Substitutions in a minibinder against a lipocalin-like domain-containing protein

The starting design was a helical, 92-residue minibinder that laid its second helix across the strands and loops of a lipocalin-like domain-containing protein. All structures and outcomes here came from computational prediction, not from laboratory measurement.

Target sequence: MKKSIIFCALLVLFCSCSNDNIKAVTTDYQGKWELYQMSGNIPNGETTGAAMEWQEYYFFNTDGSFTKSRTRNGTKTEISGTYIITKIQEESFLELTYKTNSELIGSCYGNNKEELTILPNSVLSSSWKNCDGPGLEYKKTN

Starting binder sequence: QENYVRALERVLAENKTNEAYVRYIIRLLFRAIKNGGKEVQKELRRIVAKGLKTNPALRERVIEELEQIANRKQFSRKIRRFARKLLKLLKQ

In silico complex, binder last:
Amino acid sequence: MKKSIIFCALLVLFCSCSNDNIKAVTTDYQGKWELYQMSGNIPNGETTGAAMEWQEYYFFNTDGSFTKSRTRNGTKTEISGTYIITKIQEESFLELTYKTNSELIGSCYGNNKEELTILPNSVLSSSWKNCDGPGLEYKKTN
Amino acid sequence: QENYVRALERVLAENKTNEAYVRYIIRLLFRAIKNGGKEVQKELRRIVAKGLKTNPALRERVIEELEQIANRKQFSRKIRRFARKLLKLLKQ
Repeated sequence: MKKSIIFCALLVLFCSCSNDNIKAVTTDYQGKWELYQMSGNIPNGETTGAAMEWQEYYFFNTDGSFTKSRTRNGTKTEISGTYIITKIQEESFLELTYKTNSELIGSCYGNNKEELTILPNSVLSSSWKNCDGPGLEYKKTN
Repeated sequence: QENYVRALERVLAENKTNEAYVRYIIRLLFRAIKNGGKEVQKELRRIVAKGLKTNPALRERVIEELEQIANRKQFSRKIRRFARKLLKLLKQ
């Protein structure tokens, strides 16, 4: 019995597009994505590198799982979940669902979900800034 | 600014019902609250209320999300007020 259906790739290829409007395969985003810039609601509040209030990255796996890690004040915290890729109109997103509630979840939703907008030049941008959260931008670093 | 109004109109015209569309609609509304003035916000509320008349299942899901937003203290008063105003239109 073969369960090694790479499943996400095959589903995307054979999908009638009735659910979630997924067009890209999860392998396109596999790897480490590091927070490289924070911004706030205060003008000229952008920070980079060591000046950022915390350090953070996602690691996305080809099987649709991910880990989010944050280091703040010397303490590393890590949580995990699953993700899918969704396209609506001309916008594409990674939509993350966490296994448990956590202060690491930066979301405008109240349901253990998080959303990263896929931007040009291999940038992921958190949607949390839309509801008074910080601006968080991520780049792939492998 | 006007791009998210047109995006909202196009999404509503697709007349689809799933959780991704619910989240996308809510996301566009948050953009309007953050970046738009009161008149843009009012226009977007009218557009959403009108567009959801023909999609009761999507309308009910959007109502459920707005009720959570209106009642969660972690959201600002501005966001909660917007949600309550839209709920009134949707429940007419």

From helix 2, binder Y21 and Y24 rested on target I88, while R23, R27 and R31 paired with target glutamates E95, E115 and E91. Binder I26 lay against target Y109, and F30 against target C108, N130 and C131. On the flanks, helix 1 met target Q89, and the loop leading into helix 5 reached target C131 and D132. Each design was built on the best one so far, termed the baseline.

The first design combined V11N and R31S. Binder V11 had rested on target Q89, and R31 had formed a salt bridge with target E91. Predicted binding deteriorated relative to the baseline. The variant could not be placed reliably on the target. Losing a nonpolar contact or a charge pair could each have been responsible.

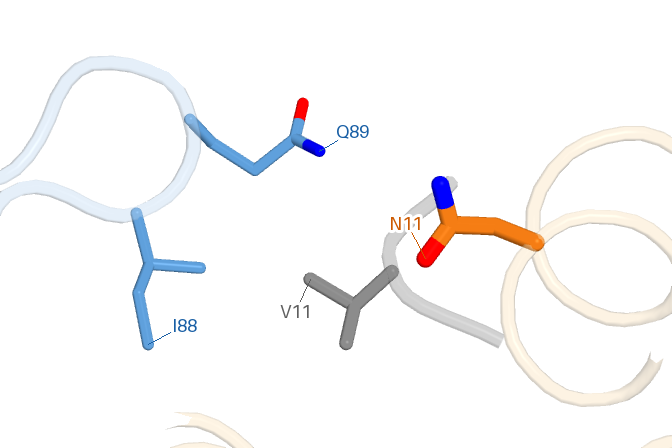
V11N near target I88 and Q89, with the variant overlaid on the earlier pose (old side chain gray, new one orange, target residues blue). These views use one predicted model apiece and draw its polar contacts as dashes; the text counts only contacts that most of the models share.

The next design paired V11Y with A20S. Binder V11 had contacted target Q89, while A20 only grazed target T86, I88 and E95. When binding was modelled, the result was a loss against the baseline. No dependable pose emerged, and this design alone could not separate the bulky tyrosine from the added hydroxyl.

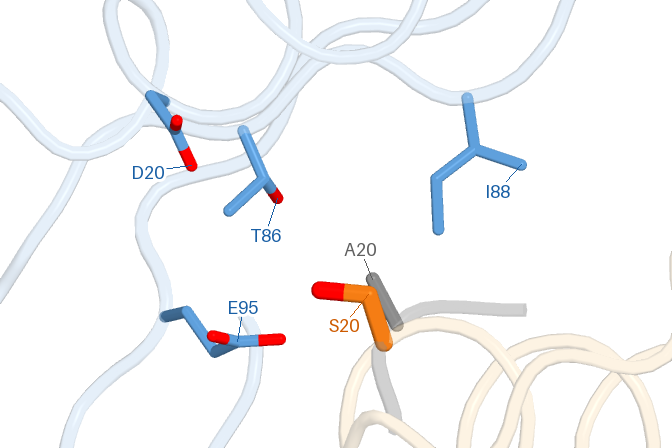
A20S near target D20, T86, I88 and E95.

K78R replaced a helix 5 lysine that had no lasting contact with the target. The prediction indicated little or no effect on affinity. Arginine formed a salt bridge with target D132, but an exposed charge pair at the rim may gain little over contact with water. The substitution was not retained.

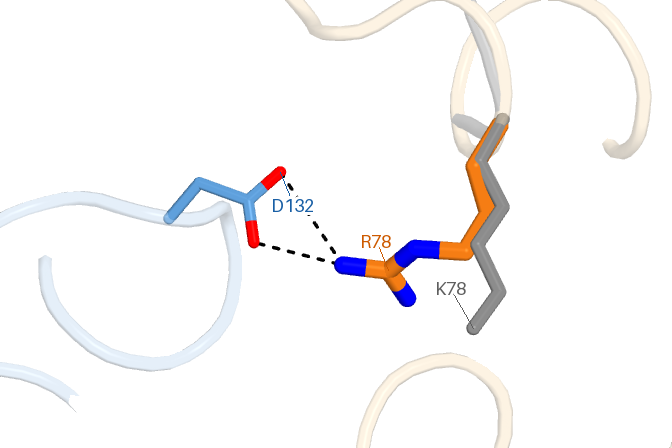
K78R near target D132, with the old binder overlaid on the new pose.

A20S was then made alone, at the alanine lying just within reach of target T86, I88 and E95. In a word, predicted binding was better. The serine hydrogen-bonded to target E95, suggesting that a small hydroxyl suited the space beside this carboxylate. The result also pointed to V11Y as the liability in the earlier pair. A20S entered the baseline.

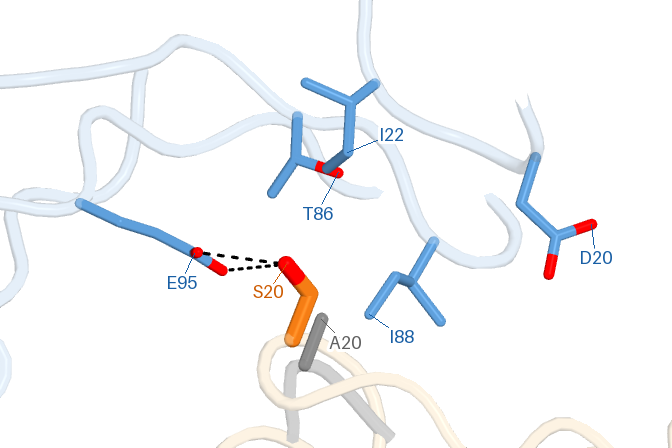
A20S near target D20, I22, T86, I88 and E95.

F75V shrank a binder loop residue that had lain against target C108 and C131. It was predicted to preserve the baseline's affinity. Valine kept the contact with C131, and binder R72 gained a hydrogen bond to the backbone of target Y109, so the aromatic ring seemed dispensable here. The baseline kept F75.

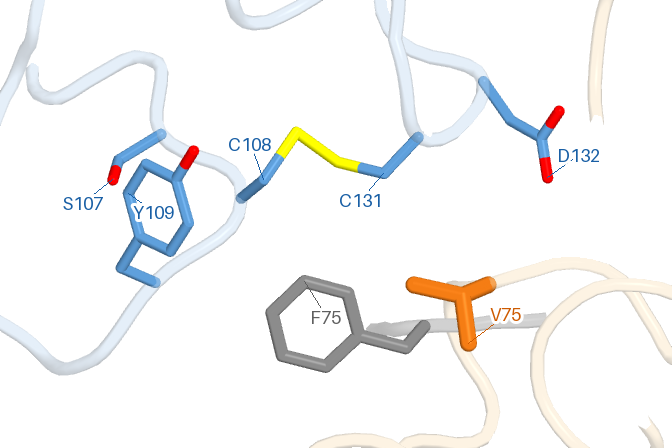
F75V near target S107, C108, Y109, C131 and D132.

S20E replaced the binder serine that hydrogen-bonded to target E95. Computed binding fell below that of the baseline, and the binder's position became uncertain. Glutamate probably set a longer, negatively charged side chain against E95, where small, uncharged alanine and serine had both fitted.

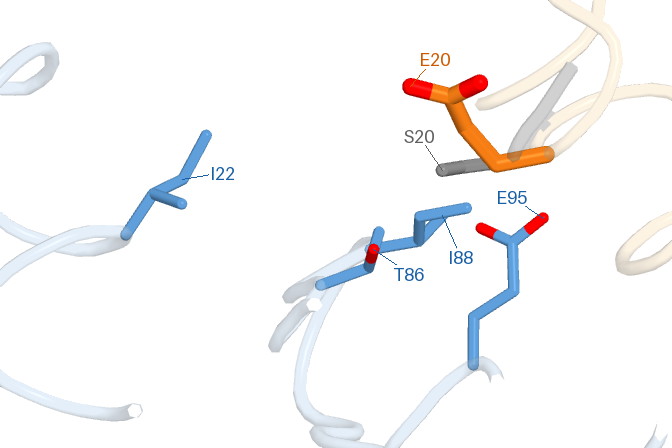
S20E near target I22, T86, I88 and E95.

R10F and F30D were introduced together. In the baseline, binder R10 hydrogen-bonded to target Q89, and F30 covered target C108, N130 and C131. Modelling returned a large loss in binding, with no credible bound arrangement. Placing a carboxylate on the largely nonpolar cysteine patch was a plausible cause, although the effect of R10F was not separated.

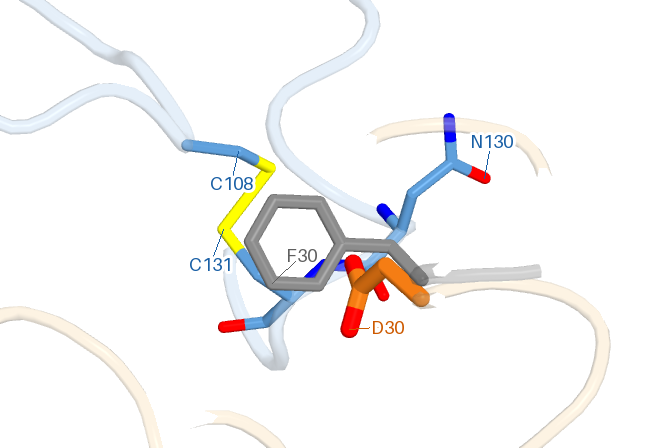
F30D near target C108, N130 and C131, with the variant overlaid on the earlier pose.

Y21S and I26M altered two helix 2 residues, which had rested on target I88 and Y109, respectively. The prediction flagged a steep drop in affinity and left the pose unresolved. Serine offered little surface to cover I88, and flexible methionine may have fitted Y109 less snugly than isoleucine, but neither was tested alone.

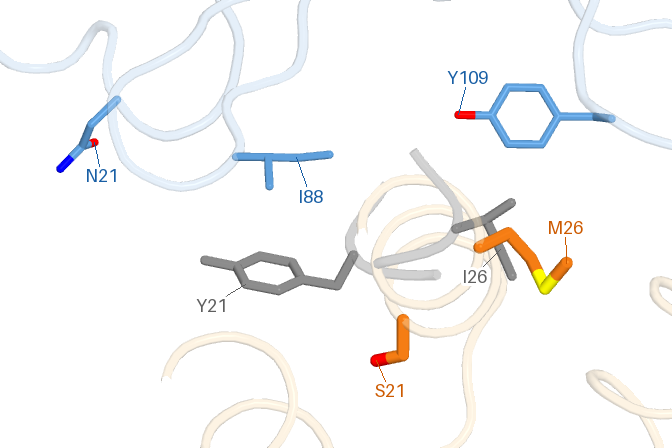
I26M and Y21S near target N21, I88 and Y109.

Y24I exchanged a binder tyrosine that spanned target I88, Q89, E91 and F93. Predicted binding was, in short, much worse. The variant found no convincing placement, suggesting that a branched aliphatic side chain could not stand in for the broad ring.

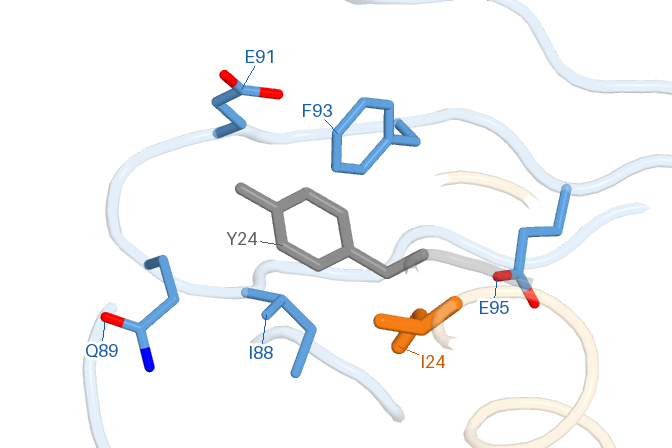
Y24I near target I88, Q89, E91, F93 and E95.

S76N changed a binder loop serine that hydrogen-bonded to target D132. The variant was expected to bind about as well as the baseline. Asparagine kept the hydrogen bond and also leaned against D132, so either small polar residue appeared adequate. The serine was kept.

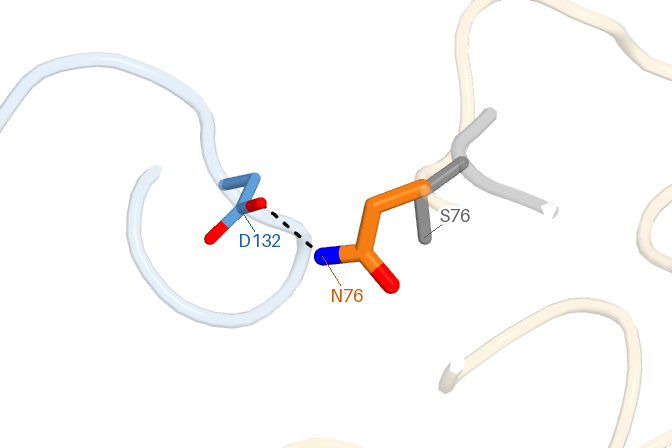
S76N near target D132.

Y24N put a short amide in place of the binder ring that contacted target I88, Q89, E91 and F93. Modelled binding deteriorated sharply, and no trustworthy pose was obtained. As neither a polar nor an aliphatic replacement had sufficed, the size and flat face of tyrosine were probably what mattered.

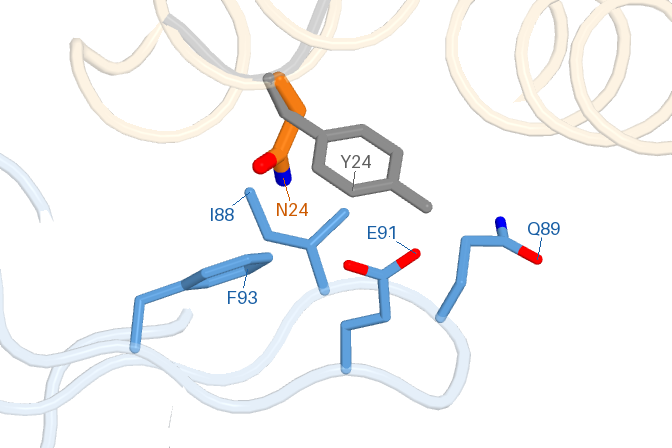
Y24N near target I88, Q89, E91 and F93, with the variant overlaid on the earlier pose.

E65V and R72Y changed helix 4 and the following loop. Binder E65 had hydrogen-bonded to target N111, while R72 had lain against target G110 and hydrogen-bonded to its backbone. The computed result was a large gain in binding over the baseline. V65 settled against target Y109, joined by binder I69, while Y72 covered target G110 and binder Q68 hydrogen-bonded to that glycine's backbone. Enclosing this target loop in nonpolar surface probably outweighed the lost hydrogen bonds, although neither substitution could be credited individually. Both were carried into the baseline.

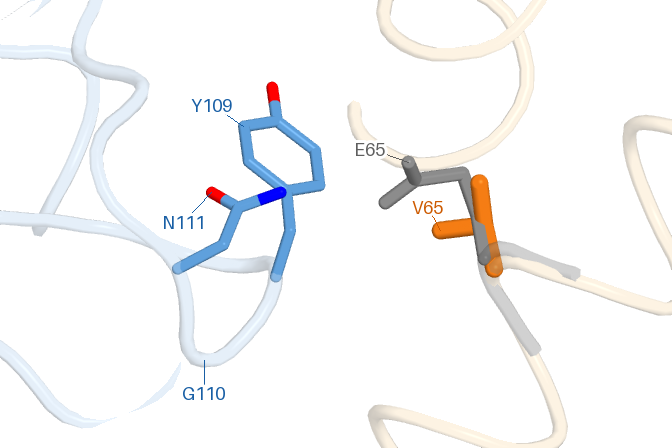
E65V near target Y109, G110 and N111.

L90V shortened a helix 5 residue that made no persistent contact with the target. The prediction suggested essentially unchanged affinity. Valine likewise stayed clear of the target, and although some contacts shifted elsewhere, they had no evident net effect. The substitution was not adopted.

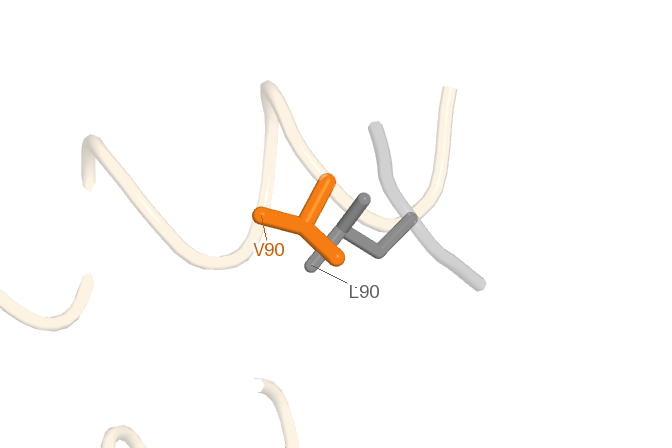
L90V, with the old binder overlaid on the new pose and no target residue close enough to be drawn.

R27M replaced a binder arginine that, in this baseline, lay against target Y109 and E115, hydrogen-bonding to the former and forming a salt bridge with the latter. Predicted binding was markedly worse. Methionine touched target F93 instead, and binder V65, Q68 and I69 lost contacts with the target's Y109–G110 loop. The arginine thus appeared both to supply a charge pair and to hold Y109 where helix 4 could reach it.

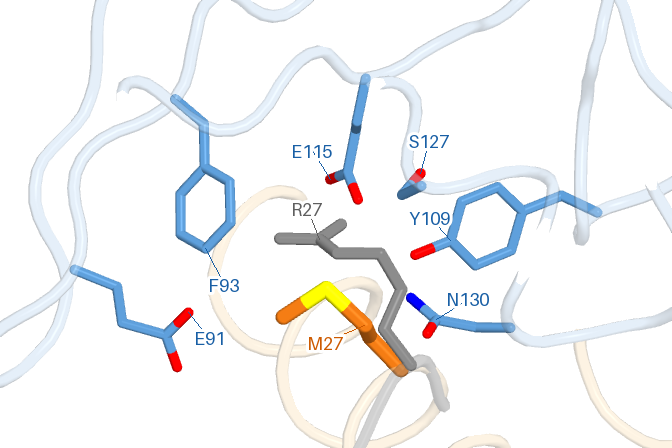
R27M near target E91, F93, Y109, E115, S127 and N130.

K16E was next combined with R27M. Binder K16 had formed a salt bridge with target D20, and R27 had engaged target Y109 and E115. The pair was predicted to reduce affinity greatly. E16 found no steady partner, M27 again met target F93, and binder V65 parted from target Y109. Because R27M alone had caused a large loss, any cost of the charge reversal remained unclear.

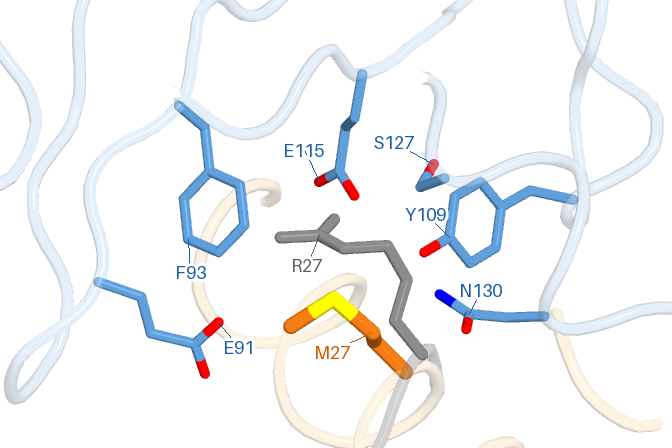
R27M, from the design with K16E, near target E91, F93, Y109, E115, S127 and N130.

R27M was also paired with I69A. Both original binder residues had contacted target Y109, and R27 had also paired with target E115. Computed binding fell far below the baseline. M27 once more lay on target F93, while A69 no longer reached the target. R27M was sufficient to account for a large loss, leaving the contribution of I69A undetermined.

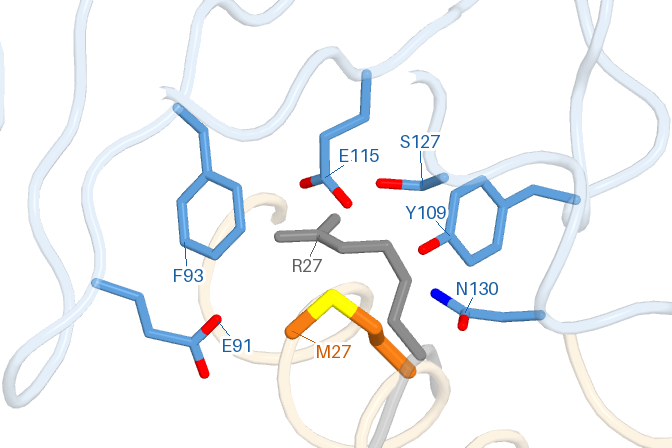
R27M, from the design with I69A, near target E91, F93, Y109, E115, S127 and N130.

The best design overall carried A20S, E65V and R72Y. It was predicted to bind far better than the starting design, with a confidently modelled interface.

Final binder sequence: QENYVRALERVLAENKTNESYVRYIIRLLFRAIKNGGKEVQKELRRIVAKGLKTNPALRERVIEVLEQIANYKQFSRKIRRFARKLLKLLKQ

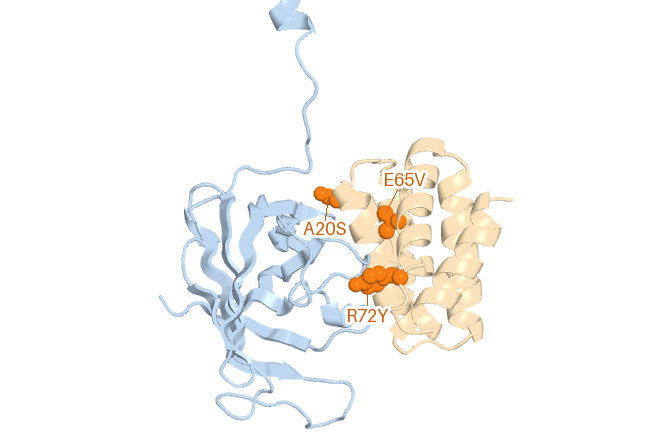
The whole final complex, with the target pale blue, the binder pale orange and side chains that differ from the start shown as orange spheres.

For this target, the predictions favored an interface centered on binder helix 2. The clearest needs were a broad aromatic side chain at binder position 24, over target I88 and F93, and arginine at 27, against target Y109 and E115. Position 20 did best with a small hydrogen-bond donor beside target E95. Valine at 65 and tyrosine at 72, tested only together, were favored around target Y109 and G110. Paired substitutions gave weaker support for keeping binder V11, Y21, I26, F30 and R31, while positions 75, 76, 78 and 90 tolerated the changes tried without benefit. The predictions argued against an acid at 20, a smaller nonaromatic residue at 24 and a neutral methionine at 27, and probably against bulk at 11 or a negative charge at 30.